Client: The target is a bacterial exonuclease domain-containing protein, possibly just one domain of it: MDGMRTDGIPLAEHPYVAVDVETTGLAPLDGHRVCEIALLRFLRGTVIDSLVSLVNPLRPISPGASAVNGITDLMVAGAPTFSDLFPRISDFLQEDPLVFHNAPFDLSFLRMEARLAGGKWPGNPVIDTLALARRTRLFREHSLSAICGQLRIGVAFHRAEADAYATGKLLLALAAGGTIDPREHRAG

The starting minibinder is: MTLEEFVKKIKKKYPEFDDEAIEIAELGIKYILSQAKNKEDAKELMKKYPNKFEKQFKFFIEEYKKQ

Here is the predicted structure of the unmutated complex.
Amino acid sequence: MDGMRTDGIPLAEHPYVAVDVETTGLAPLDGHRVCEIALLRFLRGTVIDSLVSLVNPLRPISPGASAVNGITDLMVAGAPTFSDLFPRISDFLQEDPLVFHNAPFDLSFLRMEARLAGGKWPGNPVIDTLALARRTRLFREHSLSAICGQLRIGVAFHRAEADAYATGKLLLALAAGGTIDPREHRAG
Amino acid sequence: MTLEEFVKKIKKKYPEFDDEAIEIAELGIKYILSQAKNKEDAKELMKKYPNKFEKQFKFFIEEYKKQ
């Protein structure tokens, strides 16, 4: 990772947090909520810390979402709410860059959840692996599963921990092909 | 007008709106547009994007649709 830098700090020397959420549906403005979260801190290509939890979304999970992610109302009934988890999530993020595949999706949910919890989602730098993958022009399909299939990153998808792991590994693979500037990929 | 330019215009025109609510709506639109195959598909997806949560989200979405 010698060719990748973040304002004077090589990616290999600075941790980042790969993030994924599973949700009750596709839009927080339609009342959908987070039902699983995974935060995986990467350093030097390995996961060195994690926070993974089911989340009680305080509403039913839509049948379409449940069919994709395998998460049921029964599974989340006893889980902490996002508000319960938010202090731990906020502490976990520290100041490290956050890595998402298609950041607008996850951030729209996370910022809404923080707002509903009475706070604000932290302003950590954001890296979007979907945007990075599109800039390479190496892929015809840009879903996480499609890119990982082409790069032979083998994980089971549609659950937060596996998808966050795949996202974190995808950043490493894309960085090996060139220099990435995290400032070009801030989503807000 | 780009979505970013529209967001700046709305924040300036309606300073009473909560900037965080506007930015959440912006992220939602960015996601919906990322799912569209073309401009016609984007219009259809936006028609299905209801705001049931707060008046500011509904207002922002309806103003953006006028673009």

Consultant: Every structure and outcome here is a computed prediction, and none rests on measured binding.

Client: With the starting design as our template, would the Lys30Met variant be predicted to bind less well?

Consultant: Yes, far less well. Lys30, in the binder's second helix, rests against target Pro104, while the methionine variant has no reliable placement. Methionine keeps a long, flexible chain and drops the charge, but the contacts don't explain the loss.

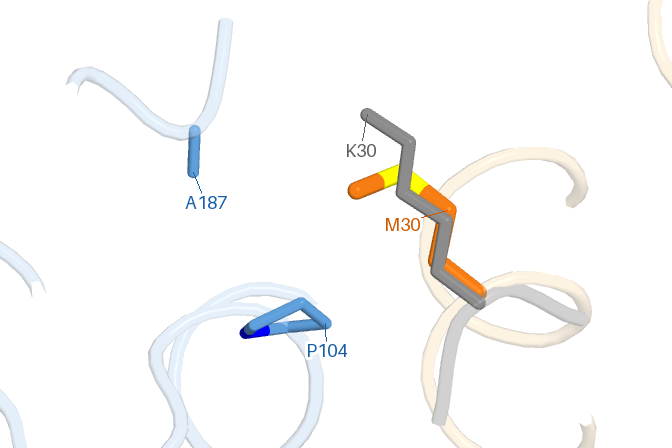
Lys30Met near target Pro104, with the old side chain gray, the new one orange and target residues blue. Only one of the repeated predictions is pictured each time, with dashes for its possible hydrogen bonds; a bond that most other predictions lack is treated as absent in the text.

Client: What does Leu27Ile/Pro50Glu do to predicted affinity?

Consultant: It lowers it sharply, and the docking becomes uncertain. Binder Leu27 lies against target Pro104, Leu107 and Ser108, and the binder's loop residue Pro50 meets target Asp30. Isoleucine's branching may fit poorly, or glutamate may repel the aspartate; the effects can't be separated.

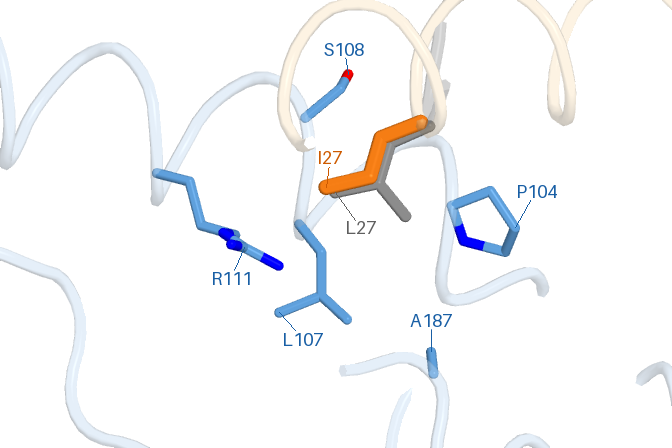
Leu27Ile overlaid on the template's pose, near target Pro104, Leu107 and Ser108.

Client: Can Tyr49Phe be regarded as beneficial for predicted engagement of the target?

Consultant: No, it is detrimental. Binder Tyr49 lies along the target loop at Ala27 and Leu29, and phenylalanine gives no dependable pose. Only the hydroxyl is removed, so it seems to matter, though no hydrogen bond to the target accounts for that.

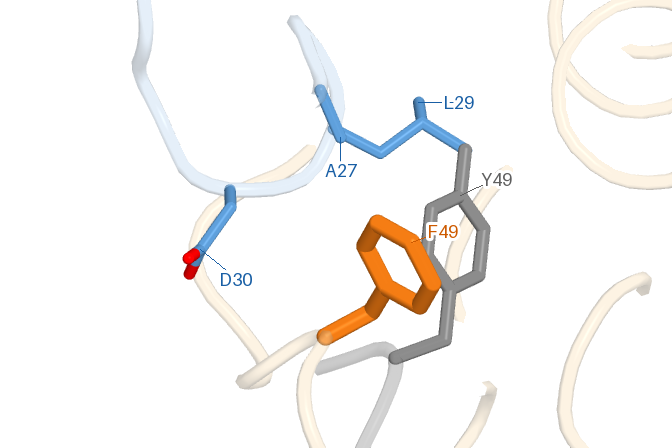
Tyr49Phe beside target Ala27, Leu29 and Asp30.

Client: Is Ser34Ala/Lys52Ile expected to bind less well than the template?

Consultant: Yes, much less well, with no clear binding arrangement. Binder Ser34 only grazes target Asn102 and Arg134, as binder Lys52 does target Leu29 and Asp30. Both changes remove polar groups near polar partners, and either could be responsible.

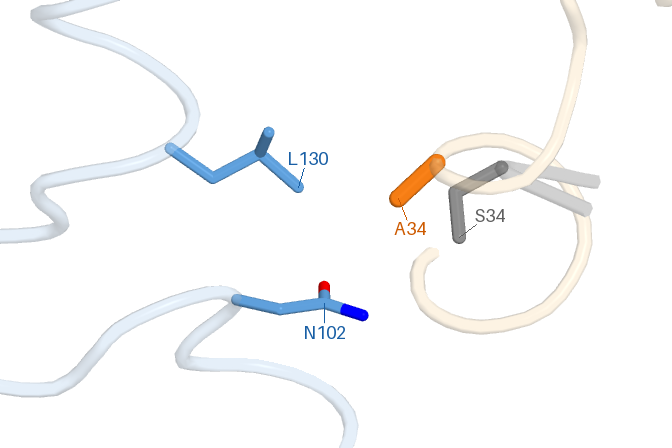
Ser34Ala near target Asn102 and Leu130.

Client: How does Leu27Asn affect computed affinity?

Consultant: It lowers it greatly. The leucine's fit against target Pro104, Leu107 and Ser108 gives way to an unresolved pose. Asparagine is similar in size but polar, so this largely nonpolar patch probably can't repay the cost of stripping water from its amide.

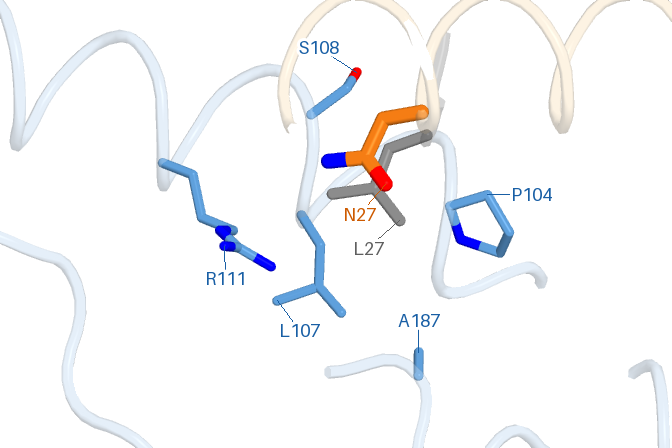
Leu27Asn overlaid on the template's pose, near target Pro104, Leu107 and Ser108.

Client: Does Ala21Leu count as beneficial in the predictions?

Consultant: Yes, and it joins the template. In the binder's second helix, Ala21 hardly reaches target Arg115, whereas leucine nestles against both Arg115 and Met112. Binder Ile24 also picks up target Leu29. The added nonpolar contact apparently outweighs losing binder Glu54's salt bridge to Arg115 and binder Phe57's contact with Met112.

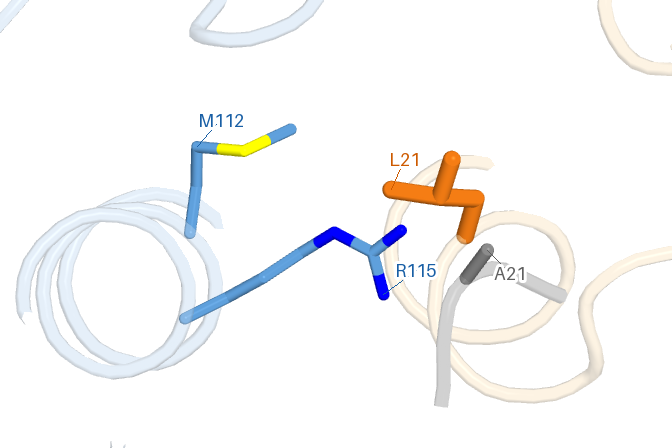
Ala21Leu beside target Met112 and Arg115.

Client: Would Ile24Met/Tyr31Phe be predicted to bind less well than this template?

Consultant: Yes, by a wide margin. Binder Ile24 sits against target Leu29, Arg111 and Met112, and binder Tyr31 against target Pro104 and Phe105. The variant finds no convincing position. Methionine's flexibility or the missing hydroxyl could be the cause.

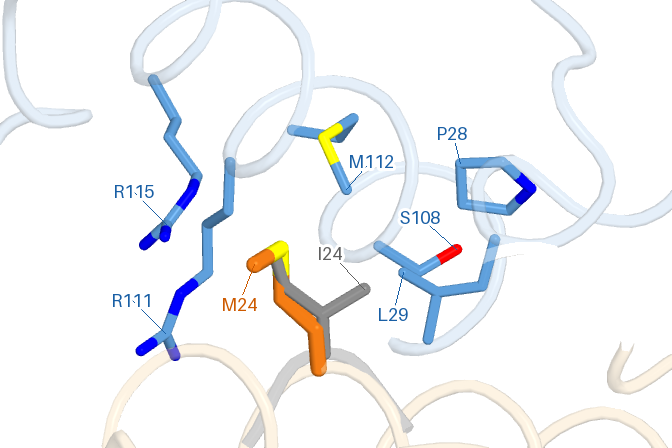
Ile24Met among target Leu29, Ser108, Arg111 and Met112.

Client: What does Leu21Asp do to modelled affinity?

Consultant: It lowers it steeply. Aspartate forms a salt bridge with target Arg115 but gives up leucine's packing against that residue and Met112. An exposed ion pair competes with water, and here it seems a poor substitute for nonpolar contact.

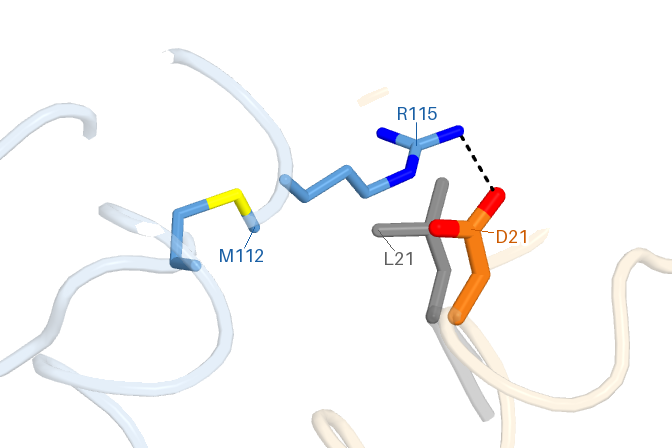
Leu21Asp beside target Met112 and Arg115.

Client: Can Glu5Asp be considered helpful for predicted engagement?

Consultant: No, it is inconsequential, and the template keeps Glu5. Neither residue at this spot in the binder's first helix makes lasting contact with the target, and the charge stays the same.

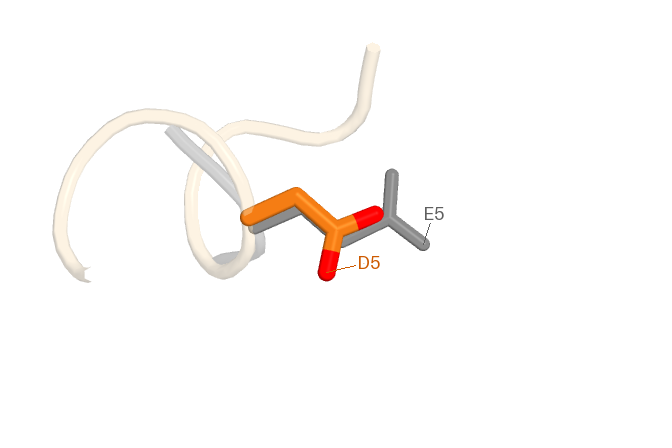
Glu5Asp, with no target residue close enough to show.

Client: Would Ser34Ala alone be expected to weaken binding?

Consultant: Yes, it binds less well in the prediction. In the current template, binder Ser34 hydrogen-bonds to target Asn102 and has a backbone hydrogen bond with target Arg134. Alanine keeps only the latter, suggesting that the hydroxyl is useful. New contacts from binder Gln56 and Phe59 to the target loop around Asp30 don't compensate.

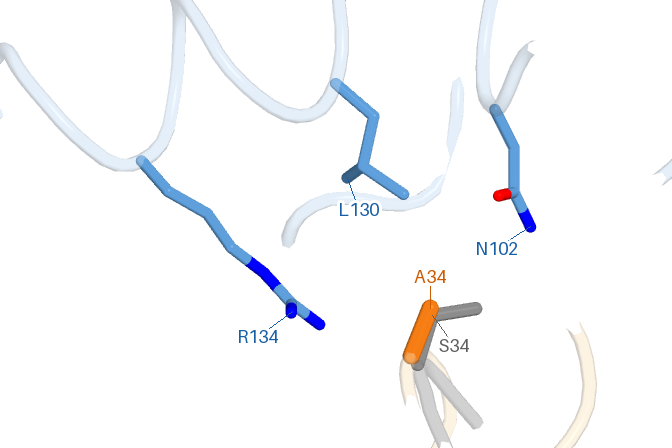
Ser34Ala near target Asn102, Leu130 and Arg134.

Client: What happens to predicted affinity with Leu21Val?

Consultant: It drops heavily. Valine loses target Met112 and only brushes target Arg115. Binder Glu54 and Phe57 recover their original contacts with those residues, but binder Ile24 loses target Leu29, and binder Ser34 loses its hydrogen bonds. Being nonpolar seems insufficient without leucine's reach.

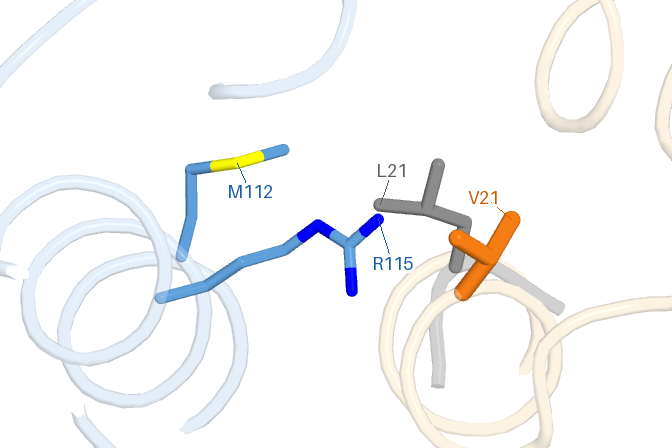
Leu21Val beside target Met112 and Arg115.

Client: Is Leu27Trp/Pro50His beneficial for modelled engagement?

Consultant: No, it is strongly detrimental, leaving no trustworthy pose. Tryptophan may crowd leucine's place against target Pro104, Leu107 and Ser108. Histidine may loosen the binder loop where proline now meets target Ala27, Leu29 and Asp30. Neither can be singled out.

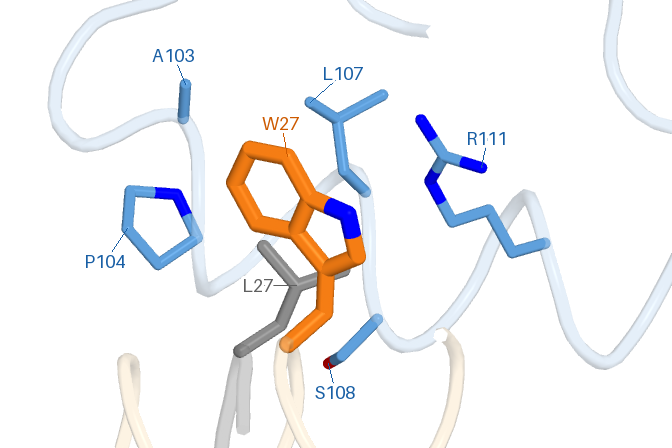
Leu27Trp near target Pro104, Leu107, Ser108 and Arg111.

Client: Would Gly28Thr/Phe60Ile be predicted to bind less well than the template?

Consultant: No, it would bind better, and both changes carry forward. Binder Gly28 skims target Ser108, and threonine adds light contact with target Ala27 and Pro28. Position 60, in the binder's fourth helix, has no sustained target contact either way. Replacing glycine may steady the second helix, or isoleucine may adjust internal packing, but the credit belongs to the pair.

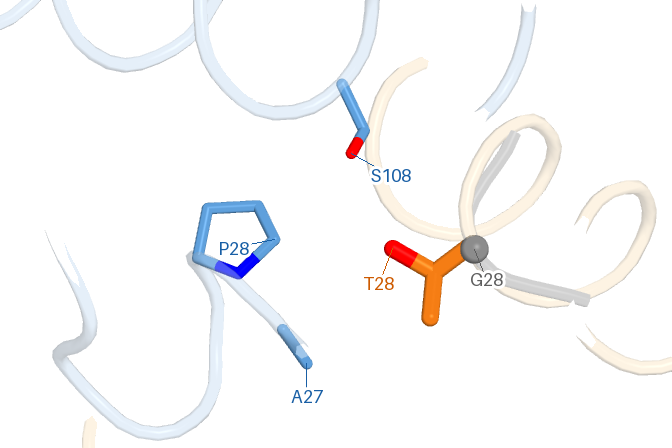
Gly28Thr near target Ala27, Pro28 and Ser108.

Client: What does Ala25Gln/Phe57Leu do to computed affinity?

Consultant: It lowers it. On the binder, Gln25 makes fuller contact with target Leu29 than alanine does, but Leu57 loses the phenylalanine's hold on that residue. Binder Tyr49 also loses target Ala27, while binder Glu20 gains target Arg115. A polar side chain may not make up for an aromatic ring against leucine, though neither change is isolated.

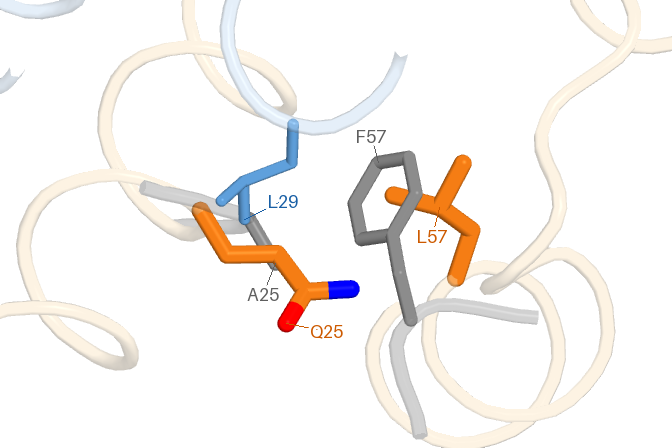
Ala25Gln/Phe57Leu around target Leu29, with the old binder overlaid on the new pose.

Client: On the current template, can Lys30Met be regarded as beneficial in the predictions?

Consultant: Yes, it is beneficial and is kept. Methionine holds lysine's contact with target Pro104, and binder Phe57 gains target Asp30. The same change does very badly on the starting design, so its value depends on context. Perhaps Leu21, Thr28 and Ile60 seat the binder well enough for a nonpolar chain beside the proline to pay off.

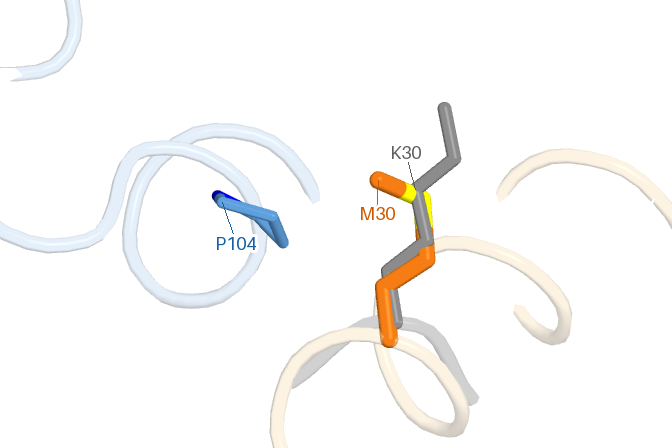
Lys30Met beside target Pro104.

Client: Is Ile10Val expected to bind less well than the template?

Consultant: Yes, far less well, although neither residue at this first-helix position stays in contact with the target. Binder Tyr49 loses target Leu26 and Ala27, and binder Phe53 loses target Asp30, despite gains at binder Glu20, Tyr31 and Gln56. The smaller side chain may alter the binder's own packing and so move its loop.

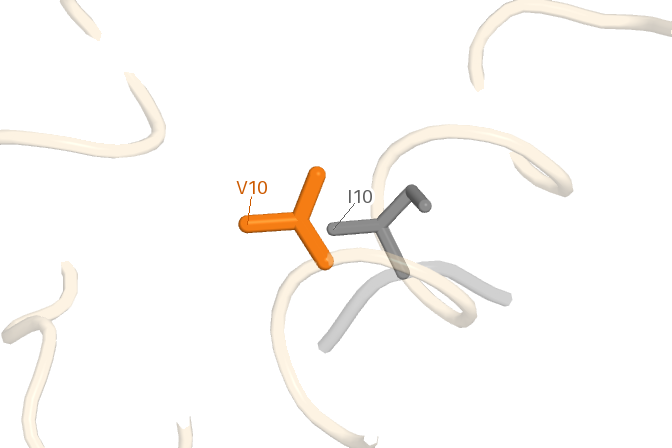
Ile10Val, with no target residue near enough to draw.

Client: How does Glu63Arg affect predicted affinity?

Consultant: It lowers it substantially. Position 63, in the binder's fourth helix, has no persistent target contact before or after, yet the pose shifts. Binder Leu21, Ile24 and Tyr49 lose target Met112, Ser108 and Leu26 respectively, while binder Glu20, Tyr31 and Gln56 gain contacts. Reversing the charge may be unfavorable near this arginine-rich surface, but no direct interaction shows that.

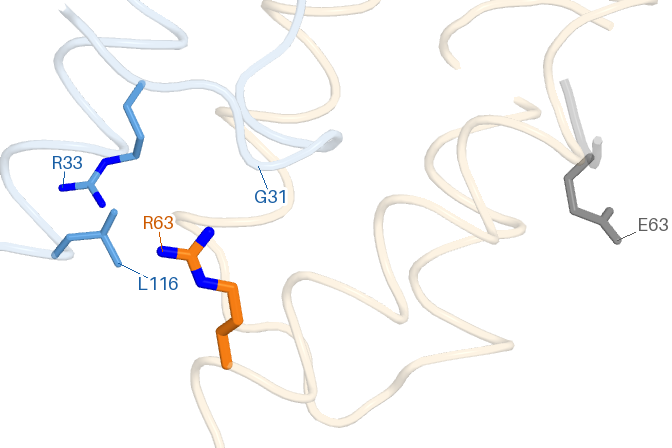
Glu63Arg near target Gly31, Arg33 and Leu116, with the old binder overlaid on the new pose.

Client: Can Ile24Arg be regarded as beneficial for predicted engagement?

Consultant: No, it is severely detrimental, and the binder has no well-defined placement. Binder Ile24 fits among target Leu29, Ser108, Arg111 and Met112. Arginine would bring a long, positive side chain into nonpolar packing beside another arginine, which probably explains the loss.

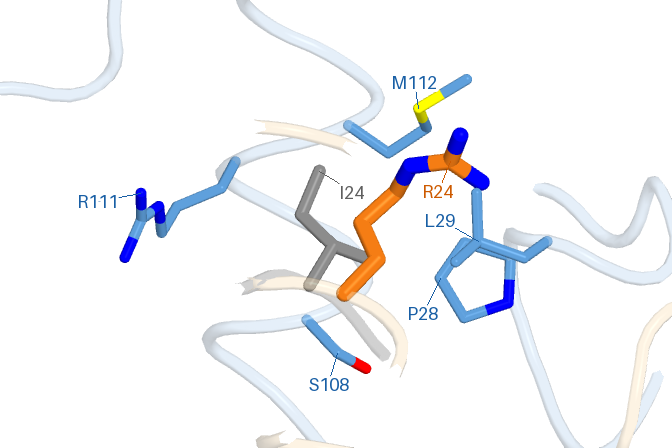
Ile24Arg overlaid on the template's pose, among target Leu29, Ser108, Arg111 and Met112.

Client: Which design comes out best overall?

Consultant: The one carrying Ala21Leu/Gly28Thr/Lys30Met/Phe60Ile, which is predicted to bind far better than the start, with a confidently modelled interface: MTLEEFVKKIKKKYPEFDDELIEIAELTIMYILSQAKNKEDAKELMKKYPNKFEKQFKFIIEEYKKQ

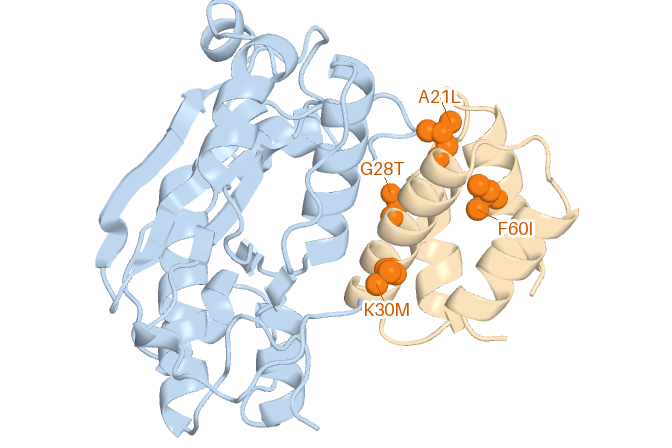
The final complex, with the target pale blue, the binder pale orange and side chains that differ from the start as orange spheres.

Client: What does this target want from a binder?

Consultant: The predictions favor a nonpolar stripe on the binder's second helix, laid along the target from Pro104 to Arg115. Binder position 21 does best with leucine, which reaches target Met112 and Arg115. Binder Ile24 spans target Leu29 and that target helix, while binder Leu27 covers target Pro104, Leu107 and Ser108. Binder Met30 and Tyr31 continue the stripe over target Pro104 and Phe105, with methionine favored only once Leu21, Thr28 and Ile60 are present.

Polar contacts flank the stripe. Binder Ser34 is favored for its hydrogen bond to target Asn102. Binder Asp18 and Glu23 form salt bridges with target Arg115 and Arg111, though no variant tests them. The target loop from Leu26 to Gly31 is held by binder Tyr49, Pro50, Asn51, Phe53, Glu54 and Phe57, and the predictions favor keeping tyrosine at 49 and, less certainly, phenylalanine at 57.

On the binder, they argue against shorter side chains at 21, arginine at 24 and asparagine at 27. They also disfavor shrinking Ile10 or reversing the charge of Glu63, even though neither steadily contacts the target.